The target is the nascent polypeptide-associated complex subunit alpha-like UBA domain-containing protein from Chloropicon.

Target sequence: MGSHEGEVRDDSNKESQQAAQALERVTDHVEERQLDENKVHKAMVALAEADKANREAQRKREKELAAVKISAEDVEVIANEFAIDKKAAELRLREMKGDLEAALKSYFD

Starting nanobody, numbered sequentially along the chain: QVQLQESGGGLVQPGGSLRLSCAASGSSFTINFMGWYRQDPGKGRELVALITSRGYTHYAGSVKGRFTISRDNAKNTVYLEMSSLKPEDTAVYYCNAYARVVGGRPPDFWGQGTQVTVSS

Predicted complex (target, then binder):
């Protein structure tokens, strides 16, 4: 009971926790205070921000790829030559900026 | 390993025709596609024509309607029929092949080149 309330609901204690982190070198000891709720919260926020950034980057990449002009005939050439589905061939062709020669060669790298 | 040998280059008048040949030889390979590239001195190689193992062809815009690539799979040979030749077609023509080879070989093989000269 007390650990849940002390860890989760102490919103007013943020500045003292940051001050405690600044004084960390005075004790020169990794104590139980270094595992305080403020450090856990910062780690969780950092993970959430990294996940959000990854999702935004993926959406941006997908939009950039979709804007690449490609030929349906070129997709079929790649798909038939390497016996892969058309969506995979289309993606590779888009990654190679619509360049059929570059796309064909990329399967050997 | 795959070795490529070009032939059929030479001197021709504008409007003339040439037929280039490229024979692939070696052991234990399967060629996925072959093509012709050309190169002017001091410049990079430019794709001219490409043909896949299933017979799909691709041409540079500057040669469409004038050049025809074809392939004889039994002989592992590719041909480039060049017609309506222009002085701009003057270059060294290189044969290229991409092949699956057992092991960690580079799959990209090149011939030594054959000179095509179209004199004005």
């Amino acid at each position: 009971m007390g650990s849940h309330e002390g860890e989760v609901r102490d919103d007013s204690n943020k500045e003292s926790q940051q001050a405690a982190q600044a004084l960390e070198r005075v004790t020169d000891h990794v104590e139980e205070r270094q595992l305080d709720e403020n450090k856990v919260h910062k780690a969780m926020v950092a993970l959430a921000e990294a996940d959000k950034a990854n999702r935004e980057a993926q959406r941006k990449r997908e939009k950039e790829l979709a804007a690449v002009k490609i030929s349906a005939e070129d997709v079929e050439v790649i798909a038939n030559e390497f016996a892969i589905d058309k969506k995979a061939a289309e993606l590779r062709l888009r990654e190679m900026k619509g360049d059929l020669e570059a796309a064909l060669k990329s399967y050997f790298d | 390993q795959v070795q490529l040998q070009e032939s059929g280059g030479g001197l021709v008048q504008p409007g003339g025709s040439l037929r280039l040949s490229c024979a692939a030889s070696g052991s234990s390979f399967t060629i996925n596609f072959m093509g012709w590239y050309r190169q002017d001195p001091g410049k990079g190689r430019e794709l001219v024509a490409l043909i896949t193992s299933r017979g799909y062809t691709h041409y540079a815009g500057s040669v469409k309607g004038r050049f025809t690539i074809s392939r004889d799979n039994a002989k592992n040979t590719v041909y480039l029929e060049m017609s309506s030749l222009k002085p701009e077609d003057t270059a060294v023509y290189y044969c290229n092949a991409y092949a699956r080879v057992v092991g960690g070989r580079p799959p990209d093989f090149w011939g030594q080149g054959t000179q095509v000269t179209v004199s004005s």

All structures and binding effects here are computed and would have to be confirmed by experiment.

T52A/Y98F, made on the starting design, is predicted to impair binding. In the template, T52 of CDR2 hydrogen-bonds to target E81, and Y98 of CDR3 lies against target K105 and F108. Each substitution removes a hydroxyl, and the variant cannot be placed reliably on the target. Losing the bond to E81 is a plausible cause, but the two effects cannot be separated.

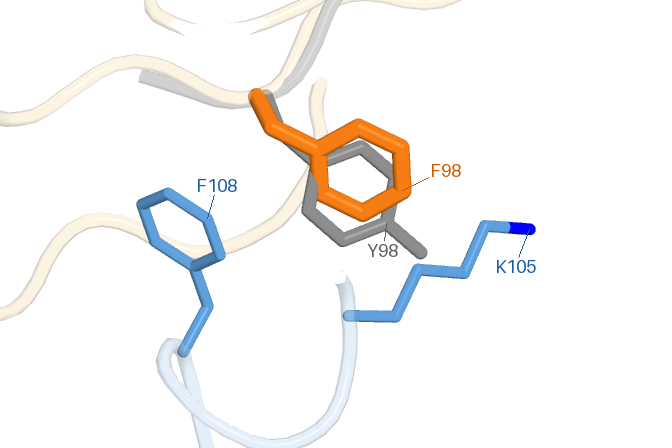
Y98F beside target K105 and F108, with the old side chain in gray, the new one in orange and target residues in blue. Each close-up shows one of several predicted models, with close polar atoms joined by dashes; only those that persist from model to model count as bonds in the text.

With R54G/R105P, predicted affinity rises. R54 in CDR2 rests against target N80, whereas the glycine only grazes target E81. Binder position 105, in CDR3, makes no lasting contact as either arginine or proline. The contacts do not explain the gain, though glycine may let CDR2 settle more easily and proline may stiffen CDR3. This variant becomes the template.

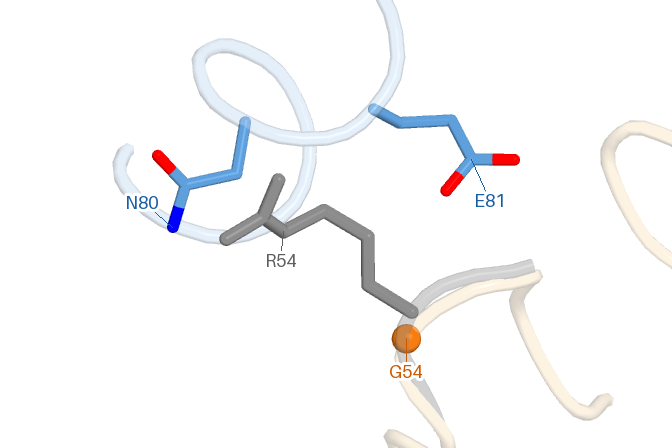
R54G with target N80 and E81.

F33G/S53E/G54S is strongly disfavored by the calculation and yields no dependable model of the complex. In the template, F33 of CDR1 covers target L104, K105 and F108, while S53 of CDR2 bonds to target E81 through both backbone and side chain. Glycine probably leaves a cavity at 33, and glutamate at 53 would face another acid. The effect of serine at 54 is hidden among these changes.

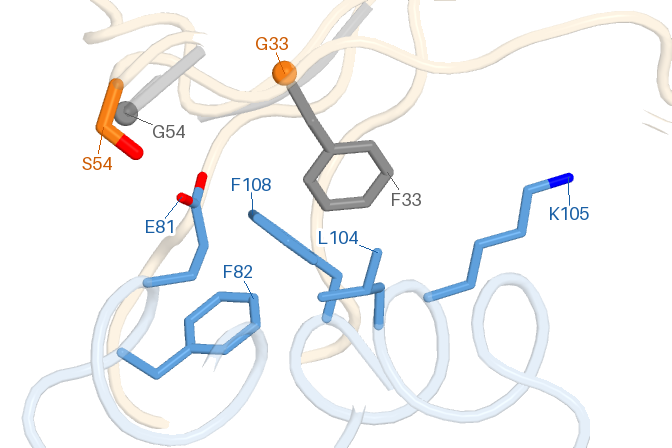
F33G/G54S laid onto the template's pose, with target E81, F82, L104, K105 and F108.

G54A/Y98L/R100A underperforms by a wide margin in silico, and its binding mode is unresolved. Leucine replaces the flat Y98 ring that meets target K105 and F108. The other substitutions affect only glancing contacts, those of binder G54 with target E81 and of binder R100 (CDR3) with target F82 and F108. The ring is the likeliest loss, although it is not isolated here.

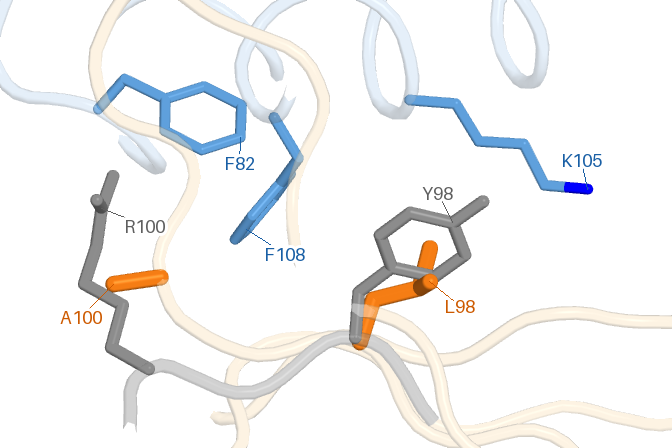
Y98L/R100A laid onto the template's pose, with target F82, K105 and F108.

Predicted affinity falls sharply with Y98V alone, and no reliable pose remains. Valine is short and branches close to the backbone, so it probably cannot reach across target K105 and F108 as tyrosine does. Hydrophobic character by itself appears insufficient at this position.

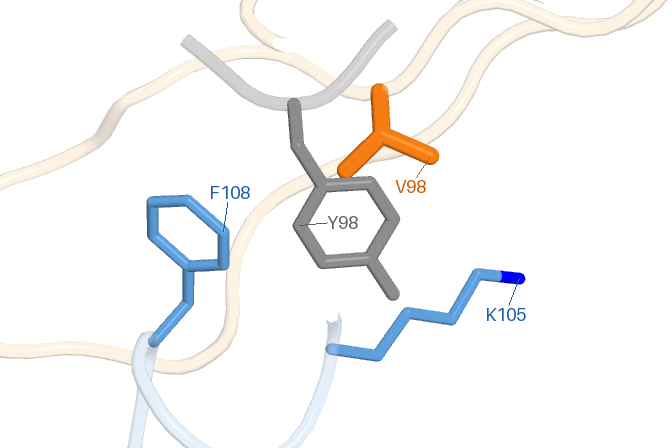
Y98V with target K105 and F108.

L50V/T52N/P107M is predicted to impair binding severely. In the template, L50 of CDR2 touches target L104, T52 now only brushes target V77 and E81, and P107 of CDR3 sits against target F108. Valine shortens a hydrophobic contact, asparagine puts an amide in place of the threonine, and methionine frees a constrained backbone. With the variant's placement uncertain, no one substitution can be blamed.

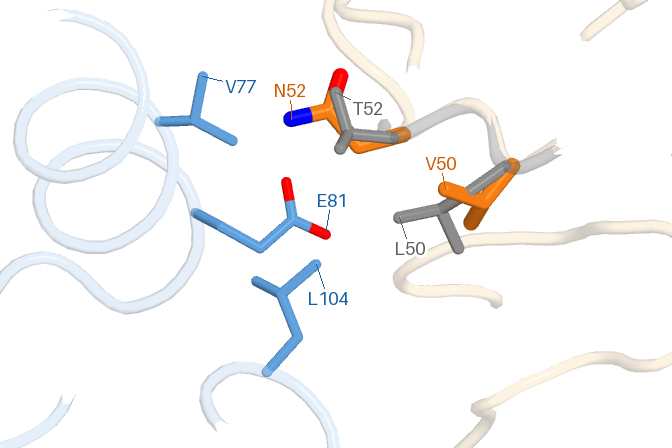
L50V/T52N laid onto the template's pose, with target V77, E81 and L104.

The calculation disfavors F33L/S53N, for which it finds no convincing pose. Leucine keeps binder position 33 hydrophobic but offers less surface than phenylalanine to target L104, K105 and F108. Asparagine can donate hydrogen bonds, yet it is larger than S53 and may not fit as closely against target E81. Either change could account for the decline.

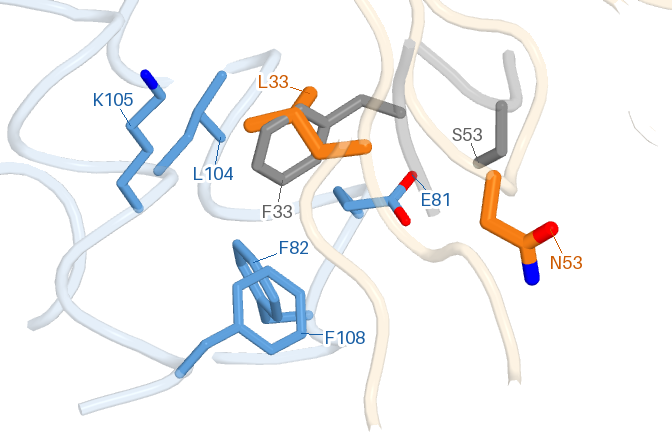
F33L/S53N with target E81, F82, L104, K105 and F108.

S53Y on its own also underperforms in silico, leaving the docking uncertain. The template's serine holds target E81 by backbone and side-chain hydrogen bonds. Tyrosine retains a hydroxyl but carries it at the far end of a bulky ring, which may crowd CDR2 away from the glutamate. Together with the glutamate and asparagine variants, this suggests there is little room at 53.

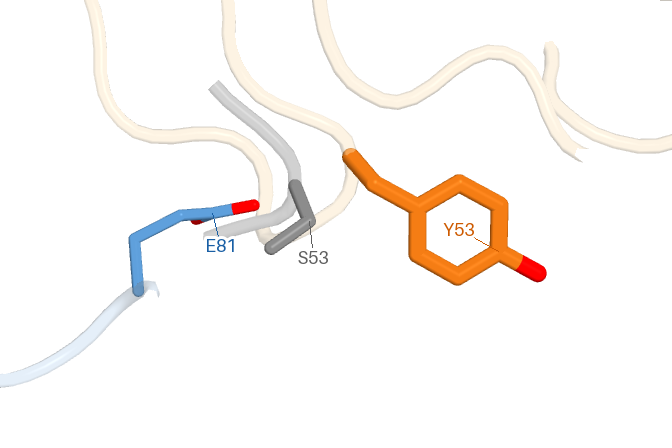
S53Y with target E81.

Y98R causes a large drop in predicted affinity, with no trustworthy pose. Arginine has the length that valine lacks, but it gives up the aromatic contact with target F108 and would bring a positive charge toward target K105. Every replacement of Y98 so far has fared worse, which points to tyrosine as a good match for this pair.

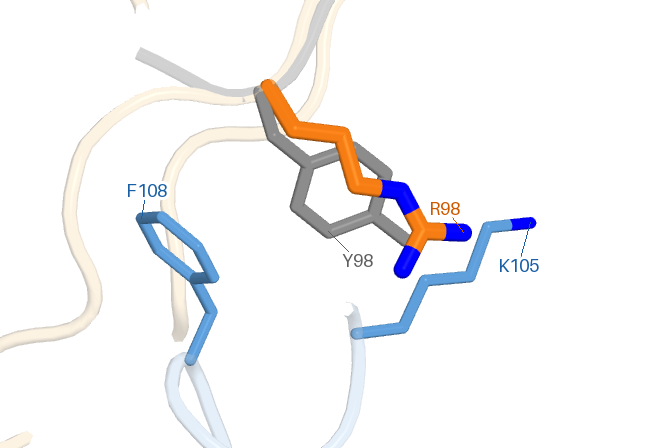
Y98R laid onto the template's pose, with target K105 and F108.

N32K/G54A is heavily disfavored by the calculation. In the template, N32 of CDR1 leans on target F108, and G54 lies just within reach of target E81. Lysine would set a charge beside a hydrophobic ring, and alanine restricts the backbone shapes open to CDR2. The variant does not settle into a clear pose, so both explanations remain tentative.

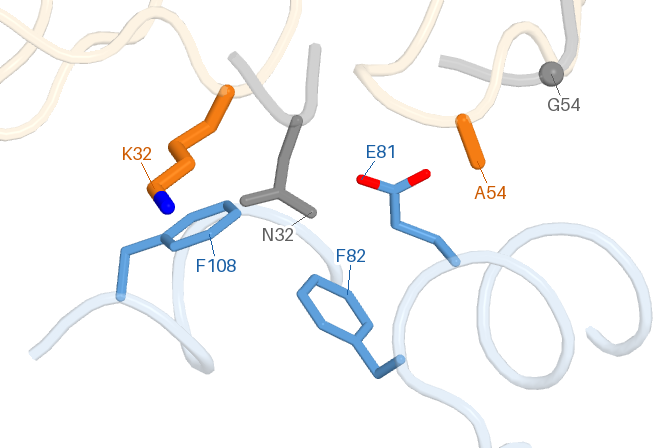
N32K/G54A with target E81, F82 and F108.

N32L is predicted to improve binding greatly. Leucine contacts target F108 just as asparagine does, but it presents a nonpolar surface in place of an amide, which probably suits the ring better. Elsewhere, binder F33 gains contact with target E101. Binder D108 also comes close to E101, a pairing of like charges that is evidently tolerated in the model. N32L is carried forward into the template.

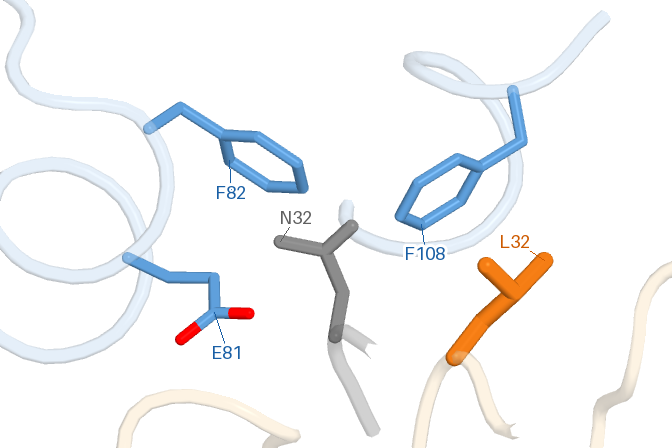
N32L with target E81, F82 and F108.

Predicted affinity falls steeply for F33W/Y56F/D108G, which has no well-defined pose. In the template, F33 fits against target E101, L104 and K105, where tryptophan may be too large. Y56 of CDR2 spans target V77, N80 and E81, and phenylalanine removes its hydroxyl. Glycine at binder position 108, in CDR3, would relieve the repulsion with target E101 but also removes a salt bridge to target K105. Their separate costs are unknown.

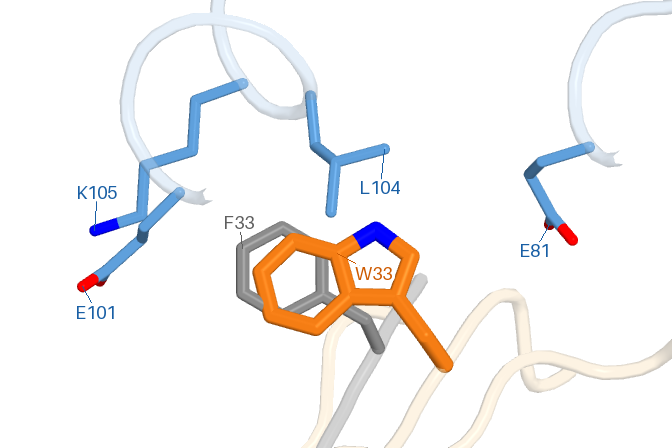
F33W with target E81, E101, L104 and K105.

L32S/H58Y underperforms badly in silico, and the nanobody shifts on the target. Serine still touches target F108 and adds a hydrogen bond to target E81, but it lacks leucine's hydrophobic bulk. In CDR2, tyrosine keeps the contact of H58 with target L100 while losing its hydrogen bond to target D74.

In the shifted pose, binder T52 and G54 lose their bonds to E81, and F33 leaves target E101. Framework residues Y37 and L47 move against E101, and binder R100 against F108. These gains apparently do not make up for the losses.

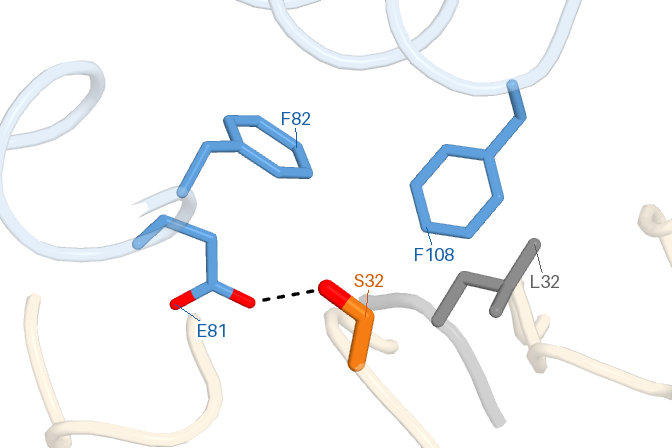
L32S with target E81, F82 and F108.

V102P leaves predicted affinity essentially unchanged. This CDR3 position has no persistent contact with the target as valine or as proline, and the loop seems to accept the more rigid residue. The template keeps its valine.

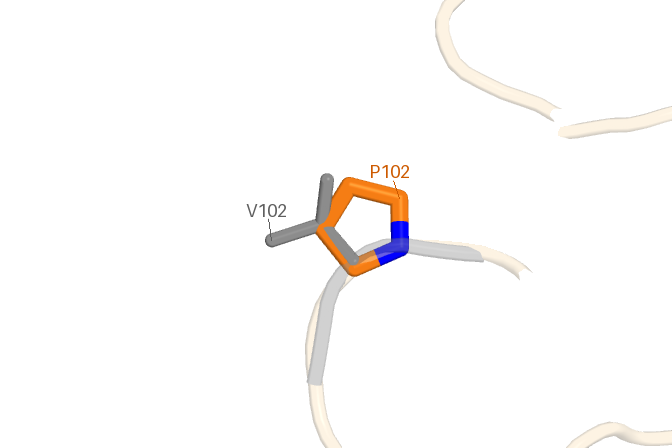
V102P, with no target residue near enough to be drawn.

The calculation strongly disfavors G54A/Y56V and cannot position it with confidence. In the current template, the G54 backbone hydrogen-bonds to target E81, and even an added methyl group could alter that geometry. Valine is probably too short to stand in for the Y56 ring across target V77, N80 and E81. Every variant containing G54A has fared poorly, but always with other substitutions present.

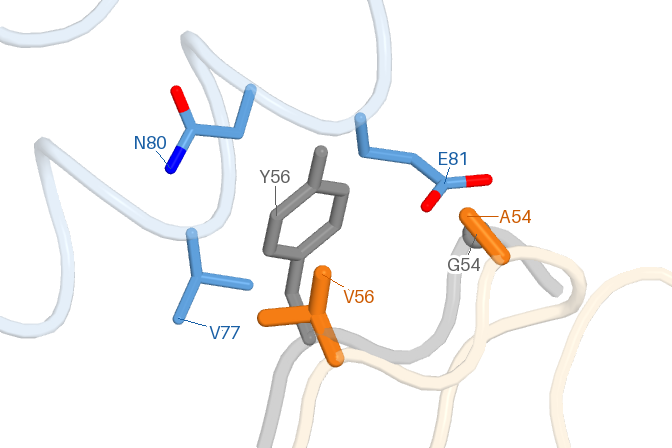
G54A/Y56V with target V77, N80 and E81.

F33E/T52Y/P106I is predicted to impair binding drastically, and no credible pose emerges. Glutamate would replace the F33 ring with a charge next to hydrophobic target L104 and acidic target E101. Tyrosine is much bulkier than T52, which both touches and hydrogen-bonds to target E81. P106 of CDR3 only skims target F108, so its replacement may matter less, though this is untested.

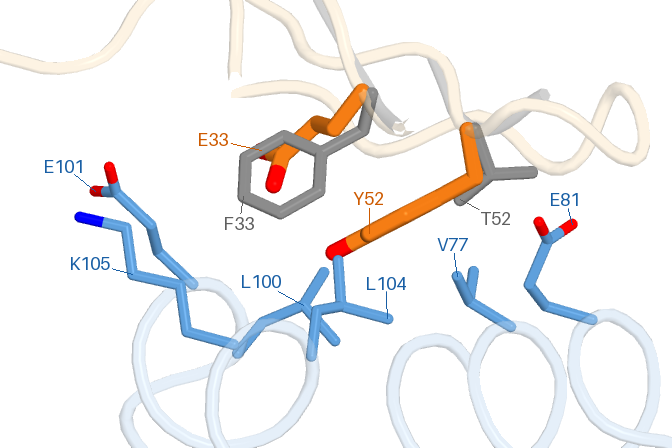
F33E/T52Y laid onto the template's pose, with target V77, E81, L100, E101, L104 and K105.

With L32F/Y56N, predicted affinity falls a long way and the binding mode becomes unclear. Phenylalanine could in principle stack with target F108, but it may overfill the space that L32 occupies. Asparagine removes the broad ring that Y56 lays over target V77, N80 and E81. Because the changes come together, the result does not rule out an aromatic residue at 32.

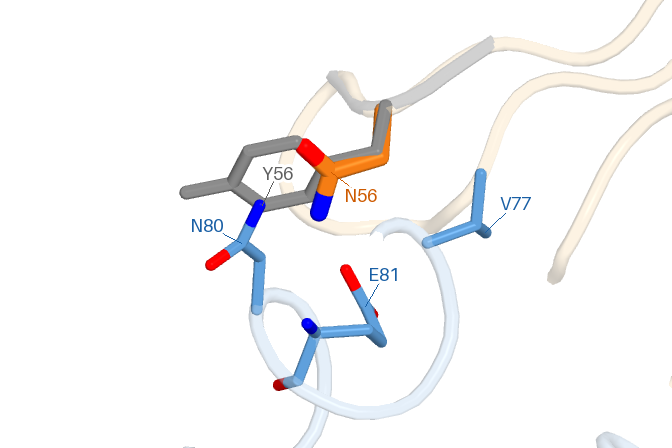
Y56N laid onto the template's pose, with target V77, N80 and E81.

S53A/V102P/P107E outperforms the template in silico. By this stage S53 bonds to target E81 only through its backbone, and alanine preserves that bond while staying small. Binder positions 102 and 107 have no stable target contact before or after. V102P was neutral alone, which points toward S53A, P107E or the combination, but the contacts do not reveal the source of the gain. All three substitutions enter the template.

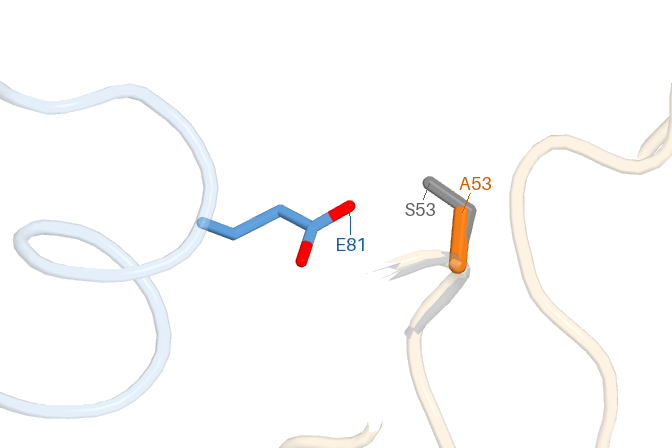
S53A with target E81.

L50W/G54H is predicted to impair binding substantially. Tryptophan extends the contact of L50 from target L104 to V77 and L100 as well. Histidine keeps the backbone bond of G54 to target E81 and adds hydrogen bonds and close contact with that residue. However, binder F33 loses target E101, Y56 loses V77, and H58 loses its bond to D74. The larger side chains seem to gain their contacts by displacing neighbors, and the template stays as it is.

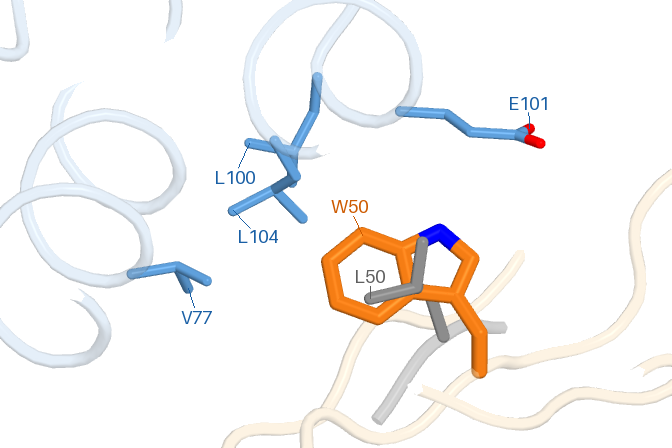
L50W with target V77, L100, E101 and L104.

The best design overall carries N32L/S53A/R54G/V102P/R105P/P107E. Its predicted affinity is far above that of the starting nanobody, and its interface is modelled with moderate confidence.

Final sequence: QVQLQESGGGLVQPGGSLRLSCAASGSSFTILFMGWYRQDPGKGRELVALITAGGYTHYAGSVKGRFTISRDNAKNTVYLEMSSLKPEDTAVYYCNAYARVPGGPPEDFWGQGTQVTVSS

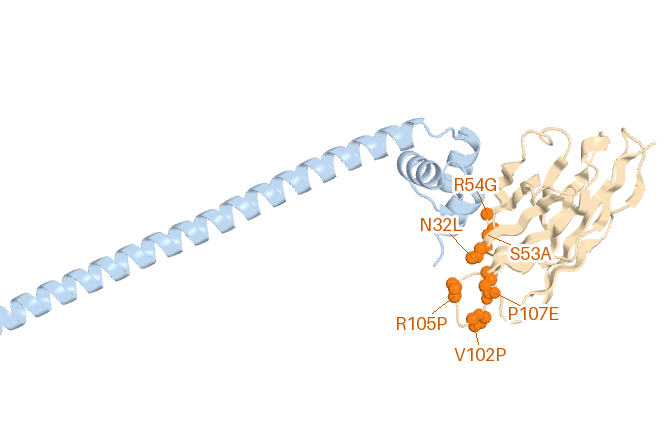
The whole final complex, with the target in pale blue, the binder in pale orange and the side chains that differ from the start as orange spheres.

On this target, the predictions favor a binder that covers the patch formed by L100, L104, K105 and F108 with well-fitted nonpolar and aromatic side chains. The best-supported choices are leucine at binder position 32, against F108, and tyrosine at 98, against K105 and F108, since each is tested by single substitutions. Phenylalanine at 33 and leucine at 50 complete this surface, although their replacements are only tested in combination.

At the neighboring helix, the predictions favor a compact CDR2 around target E81, with threonine at 52 for a hydrogen bond and small residues at 53 and 54 that bond through the backbone. Binder Y56 covers target V77, N80 and E81, while H58 bonds to target D74 and touches L100. The final model also has a hydrogen bond from framework Y37 to target E101, and salt bridges from framework K64 to target E73 and from binder D108 to target K105. Binder positions 102, 105 and 107 end up without steady contacts and tolerate change.

The calculations argue against losing the ring at 98 or adding bulk at 53. Less directly, they disfavor shrinking the side chains at 33 and 56, placing a charge at 32 or 33, and adding large residues whose new contacts displace existing ones.